# Reading an antibody interface on Vibrio cholerae VC_2264

The starting design was an antibody Fv whose heavy-chain CDR-H2 loop lay against the target, UPF0325 protein VC_2264 from Vibrio cholerae serotype O1. All structures and binding effects here were computed, not measured, and may be mistaken.

Target sequence: MFPHLVGLGINEPTQIERYSLRQEAHKDVLKIYFKKQKGELFAKSVKFKYPRQIKNVLVDSGSHQYKEVTEINRNLTLVIDELNKITKPEVMGEVDVKQKILNDLRHLEKVVASKIAEIEADLQKLN

Starting design: VH: QVQLQESGPGLVKPSETLSLTCTVSGSSISEYFFHWVRQPPGKGLEGLGVILDGIFLFYNSALMSRVTISKDNSKSQVSLKMSSLTAADTAVYYCARAYDDEGMDVWGQGTTVTVSS VL: DIQMTQSPSSLSASLGDRVTISCSASQGVDDELNWYQQKPDGTVKLLIYYASRLYSGVPSRFSGSGSGTDYTLTISSLQPEDIATYYCQQDESQELTFGGGTKLEIK

Computed backbone of the complex, before any changes:
């Protein structure tokens, strides 16, 4: 049913909840988020990077002038078409900000836990 | 605390199928990427593939015809199967966990597999 | 497939020395670069992820730097427990690849 998503290694496309697409300099970054299972704090996700294709397009046939433009990767377009059949696209900026905040909080939690464990170990040495 | 433990046969004959199991304790296996990585004697590390909760799978392109990675949530296990073994598959095999796009932060101790007649 | 080249392949240094290990990628990896320590007994630990972020519990004498294709792991003051082989690994593509390793010995 979804051959391009399966081709990326996504074996259960119906588990996709949403996606985000952002542009870095010369790449498009696709992030696919899956439905949370009961008890999970954060959605599972997978990231794919697609370099943009460079094409020369004719802008004046009389002088044979060409302009270099970049295009979205054709394979990415096919994947997005399948994703749109499964999901409703979200506003990319808002989704990215929410997920970034959650990831930053998880990172902070790890750092605090590590520091606490380090302090506890140091205290044990003083006994 | 999270621990990963590989288990399986130490000695396997050529042309047979290797079957390894990674038992995960102290953590759910559904939220994390699990990798299989091997190291032939005296050589570096080689990724074999990765699984995310059965919904995402990716295999090393050189090995993809021979490798299968799966999971069993009821046993908290991630498994590796590799068919058509040769002496070149002799290595220490590791499982490792990664969160999101971060590095592999928890590794098993490794299990040695020797492929010999 | 992104090839990762480490240099040197081995080195010897004295306790307290500043040690640097280089990792070069065949194409840009956008800081998707991790560093691992493999002890002689085979134990593997994550040191640095995303090029420069120190993993929880790793001593602050370890640091990572670099960008694009060229990355460096630095040990500011070599300790006896740092005897190990060090590997870089890229996360830029789904086909994860490791450097060839750098074996570190203490004189």
């Amino acid at each position: 049913m979804f051959p391009h998503l399966v081709g990326l290694g996504i074996n259960e496309p119906t588990q996709i909840e949403r996606y985000s697409l952002r542009q870095e300099a010369h790449k498009d970054v696709l992030k696919i988020y899956f439905k949370k299972q009961k008890g999970e704090l954060f959605a599972k996700s997978v990231k794919f990077k697609y370099p943009r294709q460079i094409k020369n397009v004719l802008v004046d046939s009389g002088s044979h002038q060409y302009k270099e433009v970049t295009e979205i990767n054709r394979n990415l377009t096919l994947v997005i078409d399948e994703l749109n059949k499964i999901t409703k696209p979200e506003v990319m900026g808002e989704v990215d900000v929410k997920q970034k905040i959650l990831n930053d909080l998880r990172h902070l939690e790890k750092v605090v836990a590590s520091k606490i464990a380090e302090i506890e170990a140091d205290l044990q040495k003083l006994n | 605390q999270v621990q990963l433990q590989e288990s399986g046969p130490g000695l396997v004959k050529p042309s047979e199928t290797l079957s390894l199991t990674c038992t995960v304790s102290g953590s759910s296996i559904s939220e994390y990427f699990f990798h299989w990585v091997r190291q032939p004697p005296g050589k570096g590390l080689e990724g074999l593939g990765v699984i995310l909760d059965g919904i995402f799978l990716f295999y090393n392109s050189a090995l993809m015809s021979r490798v299968t990675i799966s999971k069993d949530n009821s046993k908290s296990q991630v498994s590796l199967k590799m068919s058509s073994l040769t002496a070149a598959d002799t290595a220490v095999y590791y499982c490792a966990r990664a969160y999101d796009d971060e590095g592999m932060d928890v590794w098993g101790q490794g299990t040695t597999v020797t492929v010999s007649s | 497939d992104i090839q990762m080249t480490q240099s040197p392949s081995s080195l010897s240094a004295s306790l307290g020395d500043r040690v640097t290990i280089s990792c070069s990628a065949s194409q840009g990896v956008d800081d998707e670069l991790n560093w691992y320590q493999q002890k002689p007994d085979g134990t593997v630990k994550l040191l640095i992820y995303y090029a420069s972020r120190l993993y929880s519990g790793v001593p602050s004498r370890f640091s990572g730097s670099g960008s694009g294709t060229d990355y460096t792991l630095t040990i500011s003051s070599l300790q006896p427990e740092d005897i190990a082989t060090y590997y870089c690994q890229q996360d830029e593509s789904q086909e994860l690849t490791f450097g060839g390793g750098t074996k570190l010995e203490i004189k």

H: and L: mark the binder's heavy and light chains, and unprefixed residues belong to the target. Numbering is sequential along each chain, with no antibody scheme applied.

CDR-H2 made backbone hydrogen bonds to G9 and N11 in a target loop, while H:F56 rested against G9, V46 and F48. Acidic residues met target lysines, including H:D53 with K44, H:D101 with K47, and L:E32 and L:E92 with K49. Each variant was built on the current lead, the best design up to that point.

## CDR-H2 beside K44

The binder with I to L at position H:55 was predicted to bind more avidly than the starting design. Leucine kept the backbone hydrogen bond to N11 and the packing against Q15, F34 and K44, giving up only the contact with E12. The contacts did not explain the gain, though moving the side-chain branch away from the backbone may have eased the fit. This variant became the current lead.

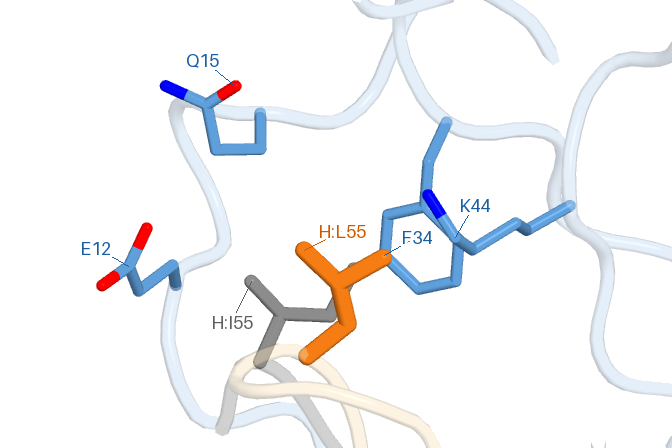
The I to L swap at H:55 near E12, Q15, F34 and K44, with the old side chain gray, the new one orange and target residues blue. Throughout, dashed lines are the polar contacts of just the one model drawn; a bond that most other predictions lack is treated as absent in the text.

Versus the current lead, the variant with D to T at position H:53 was probably a far weaker binder. The aspartate had lain against K44 and formed a salt bridge with it, whereas the variant could not be placed reliably on the target. Threonine is neutral and branched, so the missing charge pair was a likely cause. The aspartate stayed.

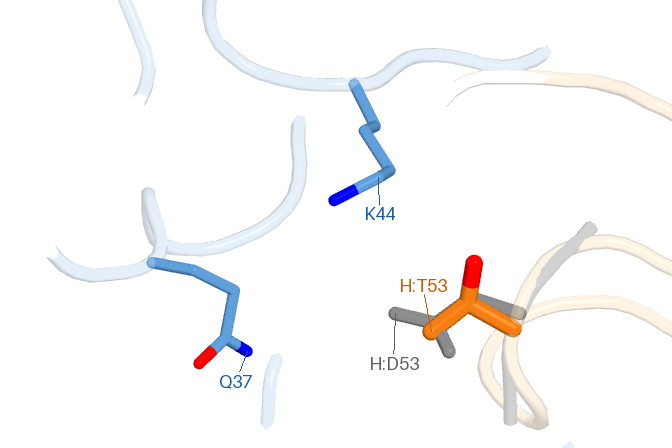
The D to T swap at H:53, with Q37 and K44.

## Around the lysines and the N11 loop

Carrying E to D at position L:32, in CDR-L1, the binder was predicted to bind like the current lead. Glutamate had paired with K47 and K49, while the shorter aspartate reached only K49. That extra reach seemed dispensable, perhaps because H:D101 also served K47. The swap was not kept.

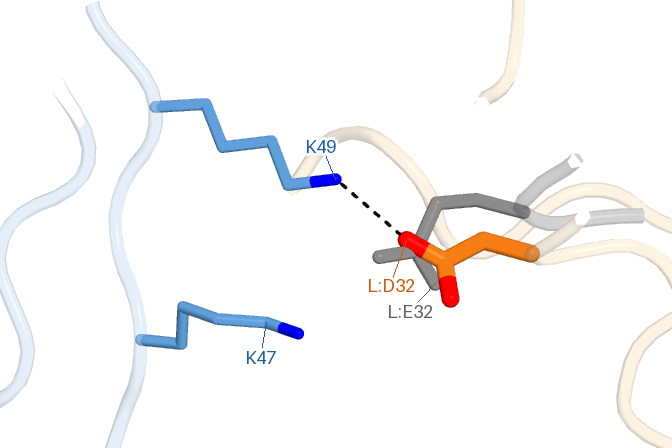
The E to D swap at L:32, with K47 and K49.

Relative to the current lead, L to R at position H:57, D to F at H:101 and S to A at L:56 together seemed to strongly disfavor complex formation. H:R57 kept the backbone bond to G9 but lacked leucine's packing on N11. In CDR-H3, H:F101 only grazed K47, where aspartate had made a salt bridge. L:56 had no lasting contact in either form, and H:L55 lost touch with K44. Trading an acid for a ring and adding positive charge could both suit a lysine-rich surface poorly, but neither was isolated. All were dropped.

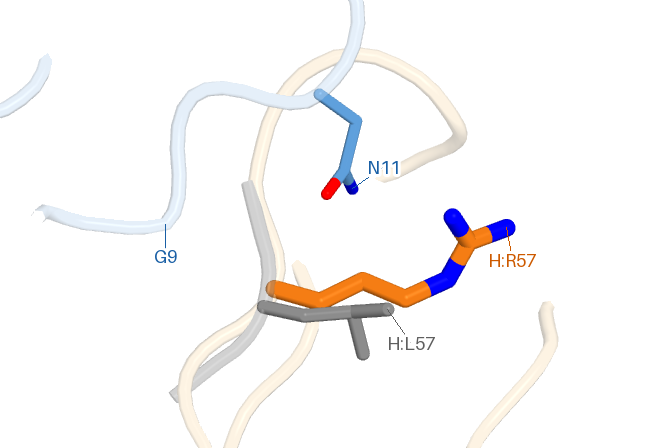
The L to R swap at H:57, with G9 and N11.

The binder with D to E at position H:100 was expected to bind about as avidly as the current lead. The aspartate's salt bridge with K31 gave way to glancing contact with K31 and S45, while neighboring H:Y99 gained packing on H107. Either the new contact compensated or the bridge had been worth little. The lead was unchanged.

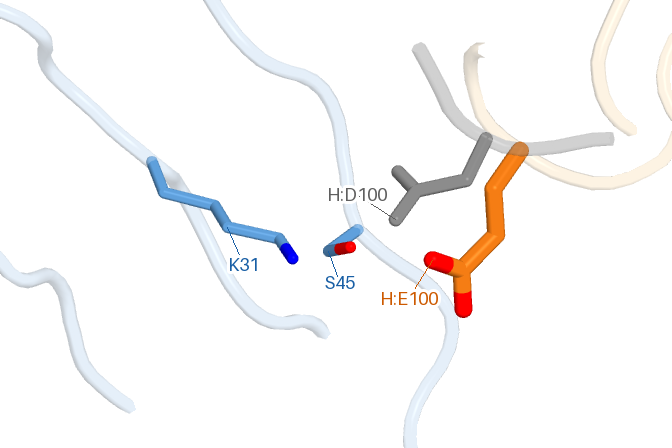
The D to E swap at H:100, with K31 and S45.

Versus the current lead, the variant with L to D at position H:55, Y to L at H:99 and S to N at L:56 was probably much the weaker binder. No dependable pose emerged. H:Y99 had only brushed F42 and L:S56 had no stable contact, but H:L55 had nestled against Q15, F34 and K44. Burying a carboxylate beside F34 would cost it its surrounding water, making H:55 the main suspect, although this swap was not tried alone. None was retained.

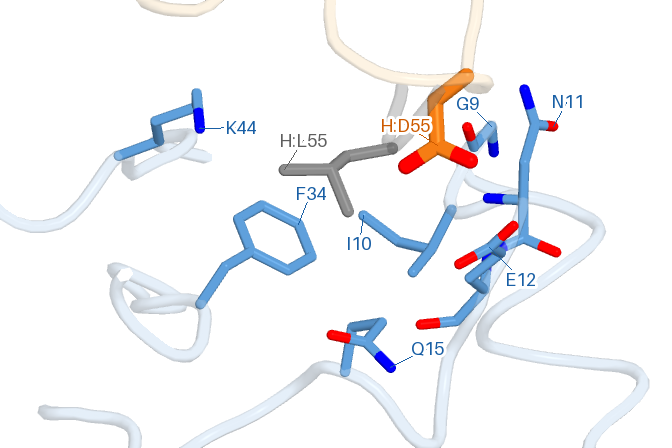
The L to D swap at H:55, overlaid on the earlier design's pose among G9 to E12, Q15, F34 and K44.

Carrying D to S at position L:30, the binder was modelled as binding like the current lead. The aspartate had paired with K27 but also sat near the like charge of E24. Serine offered K27 a hydrogen bond instead, so an attraction and a repulsion may have disappeared together. The lead kept its aspartate.

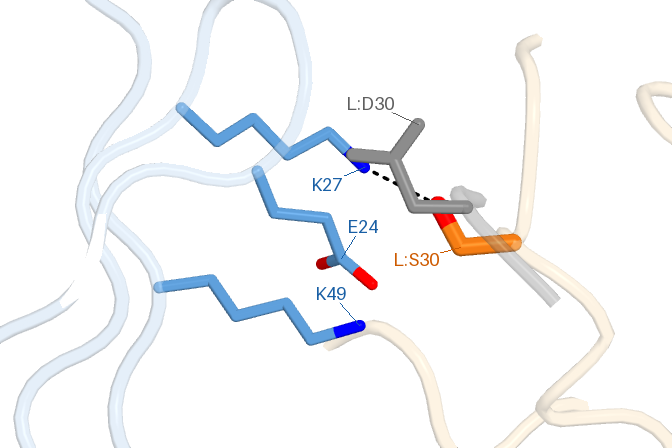
The D to S swap at L:30, with E24, K27 and K49.

Relative to the current lead, G to N at position H:54, L to T at H:57 and E to F at L:92 together seemed to favor complex formation. H:G54 had only skimmed N11 and E12, whereas H:N54 made a backbone hydrogen bond to N11. H:T57 kept the backbone bond to G9 and replaced leucine's packing on N11 with a hydrogen bond. In CDR-L3, L:F92 gave up the glutamate's salt bridges to K27 and K49 and lay against both lysines and P51. A lysine's long hydrocarbon stem can make a good partner for an aromatic ring.

Elsewhere, H:F58 gained packing on L8, H:D100 paired with K47, and H:L55 traded K44 for E12. L:E32 lost its bridge to K47, and L:Q94 its bond to that residue's backbone. No single swap could take the credit, and all three entered the new current lead.

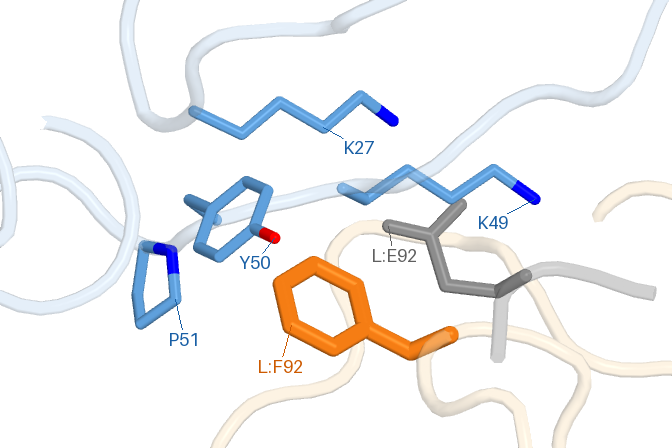
The E to F swap at L:92, with K27, K49, Y50 and P51.

## CDR-L2 and the L8 contact

The binder with Y to E at position L:55 was predicted to bind about as avidly as the current lead. The tyrosine had no persistent contact, and glutamate merely approached S114. L:Q94 lost a hydrogen bond to the L8 backbone at no evident cost. With no lysine partner, the added acid apparently offered little, and it was not adopted.

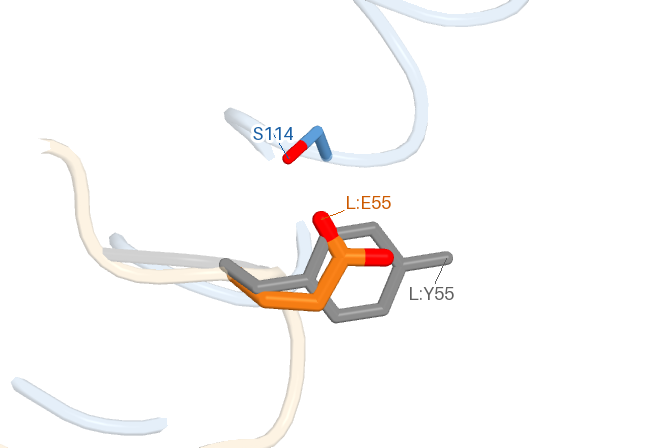
The Y to E swap at L:55 near S114, with the old binder overlaid on the new pose.

Versus the current lead, the variant with F to W at position H:34, F to N at H:58 and Y to E at L:55 was probably an equally good binder. H:34 and L:55 made no sustained contact before or after, while H:N58 retained little of the ring's packing on L8. The pose shifted, breaking the links from H:N54 to N11, H:L55 to E12 and H:D100 to K47. In exchange, H:L55 regained K44, L:F92 made a backbone hydrogen bond to K49, and L:Q94 bonded to the K47 backbone. These changes may have balanced, and the lead stood.

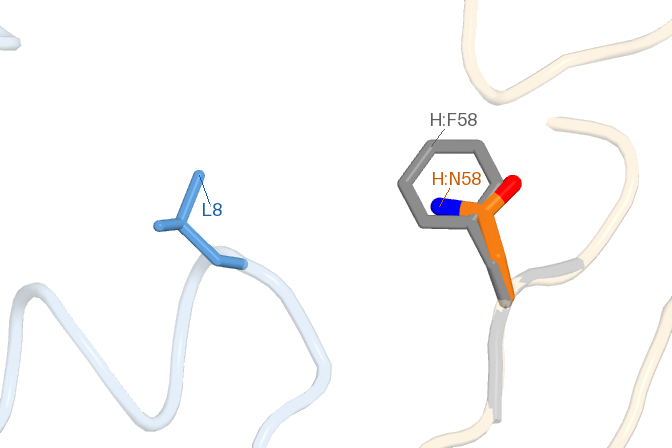
The F to N swap at H:58 near L8, with the old binder overlaid on the new pose.

## The surface around F34 and F48

Carrying F to Y at position H:56, the binder was predicted to bind far worse than the current lead. The phenylalanine had fitted against G9, F34, V46 and F48, and with tyrosine no convincing complex was found. The only addition was a hydroxyl, suggesting that this largely nonpolar site had no room or no hydrogen-bond partner for it. Phenylalanine remained.

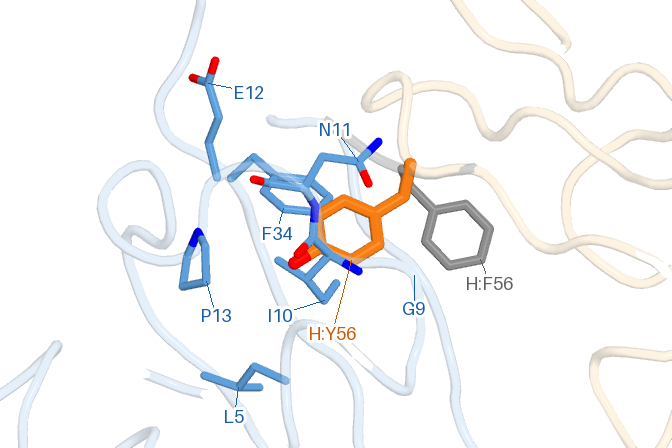
The F to Y swap at H:56, overlaid on the earlier design's pose with L5, G9 to P13 and F34.

Relative to the current lead, S to W at position H:30, T to Q at H:57 and Q to D at L:94 together seemed to heavily disfavor complex formation. H:S30 had made a backbone hydrogen bond to K44, H:T57 had bonded to G9 and N11, and L:Q94 had bonded to the L8 backbone while touching L8 and F48. The variant's placement was too uncertain to read new contacts. Extra bulk on the heavy chain or a charge beside F48 could have been responsible. The set was discarded.

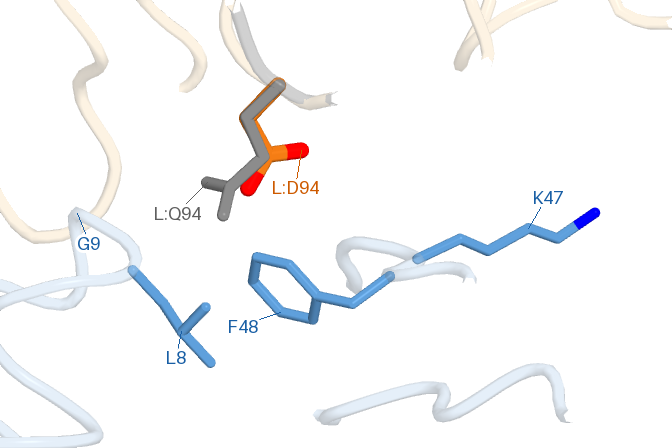
The Q to D swap at L:94, overlaid on the earlier design's pose with L8, G9, K47 and F48.

The binder with Q to H at position L:94 was expected to bind about as avidly as the current lead. Histidine kept the contact with F48, exchanged L8 for V46, and hydrogen bonded to the backbone of K47 in place of L8. Both side chains can pack and donate a hydrogen bond, which may explain the tie. Glutamine stayed.

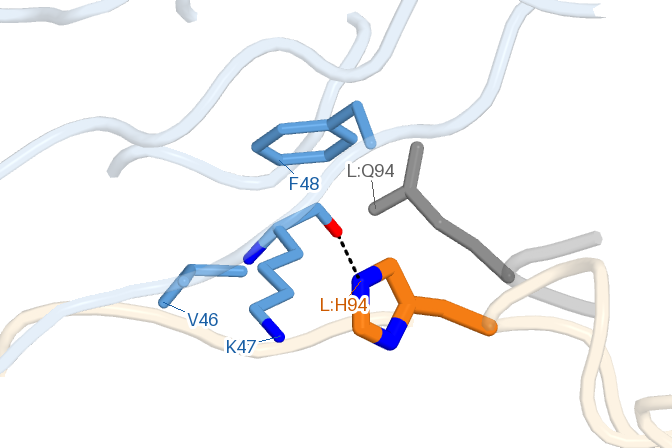
The Q to H swap at L:94 near V46, K47 and F48, with the old binder overlaid on the new pose.

Versus the current lead, the variant with D to T at position H:53, F to N at H:56 and T to H at H:57 was probably far weaker, and it had no trustworthy pose. The swaps removed the acid facing K44, the ring against F34, V46 and F48, and the hydroxyl beside N11. The H:53 swap alone had been very damaging in an earlier lead, so the others' shares could not be judged. None was carried forward.

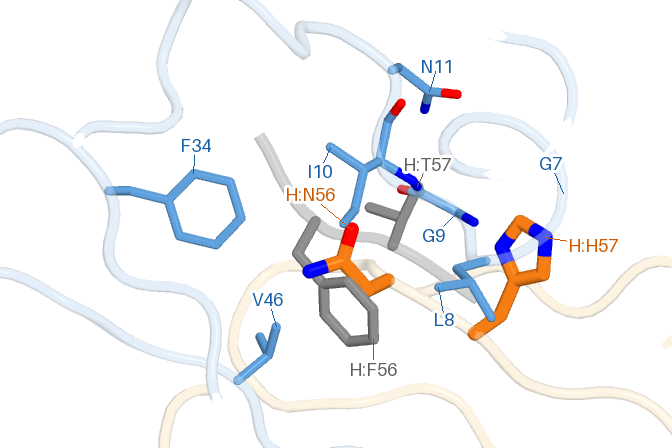
The F to N swap at H:56 and T to H swap at H:57, with G7 to N11, F34 and V46.

## CDR-L2 near K27

Carrying Y to W at position L:50, the binder was predicted to bind like the current lead. Neither ring held a consistent contact with the target, which probably left the larger one little to contribute. L:Q94 lost its bond to the L8 backbone, again without apparent penalty. Tyrosine was retained.

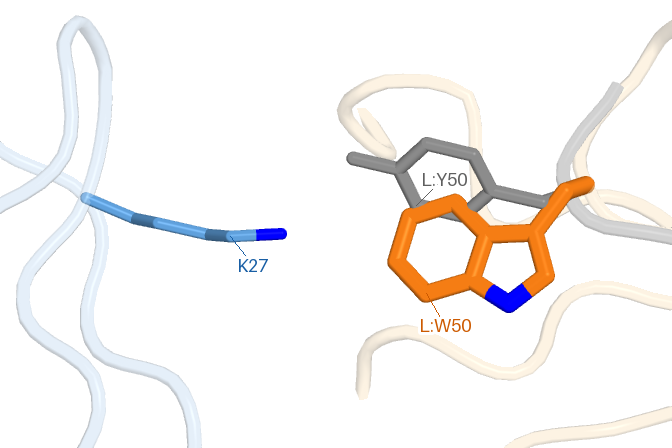
The Y to W swap at L:50, with K27.

## The resulting interface

The best design carried G to N at position H:54, I to L at H:55, L to T at H:57 and E to F at L:92. It was predicted to bind far better than the start, with a confidently modelled interface.

Final design: VH: QVQLQESGPGLVKPSETLSLTCTVSGSSISEYFFHWVRQPPGKGLEGLGVILDNLFTFYNSALMSRVTISKDNSKSQVSLKMSSLTAADTAVYYCARAYDDEGMDVWGQGTTVTVSS VL: DIQMTQSPSSLSASLGDRVTISCSASQGVDDELNWYQQKPDGTVKLLIYYASRLYSGVPSRFSGSGSGTDYTLTISSLQPEDIATYYCQQDFSQELTFGGGTKLEIK

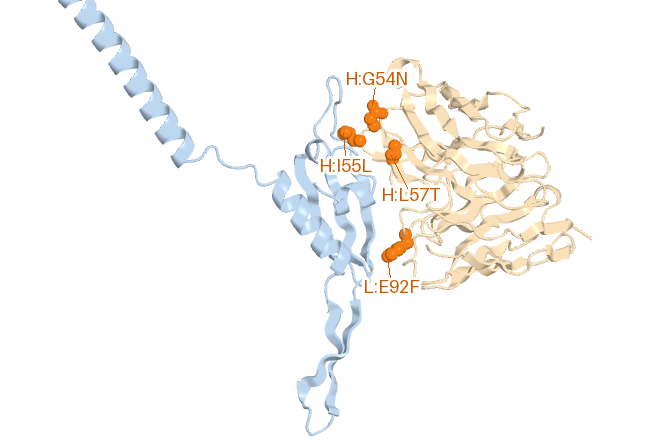
The whole final complex, with the target pale blue, the binder pale orange and side chains that differ from the start as orange spheres.

The predictions favored an interface built on CDR-H2: aspartate at H:53 facing K44, leucine at H:55 against Q15 and F34, and phenylalanine at H:56 against G9, F34, V46 and F48, with backbone hydrogen bonds to G9 and N11. They also favored, as a set, polar H:N54 and H:T57 beside N11 and aromatic L:F92 across K27, K49 and P51. Acids at H:100, H:101 and L:32 complemented the lysines, while L:30, L:32, L:50, L:55, L:94 and H:100 each tolerated the single swap tried there without gain.

The clearest things to avoid were threonine in place of the H:53 acid and a hydroxyl on the H:56 ring. On weaker evidence from combined swaps, the predictions also argued against charge at H:55 or L:94, long or bulky polar residues at H:57, tryptophan at H:30, and removing the acid at H:101.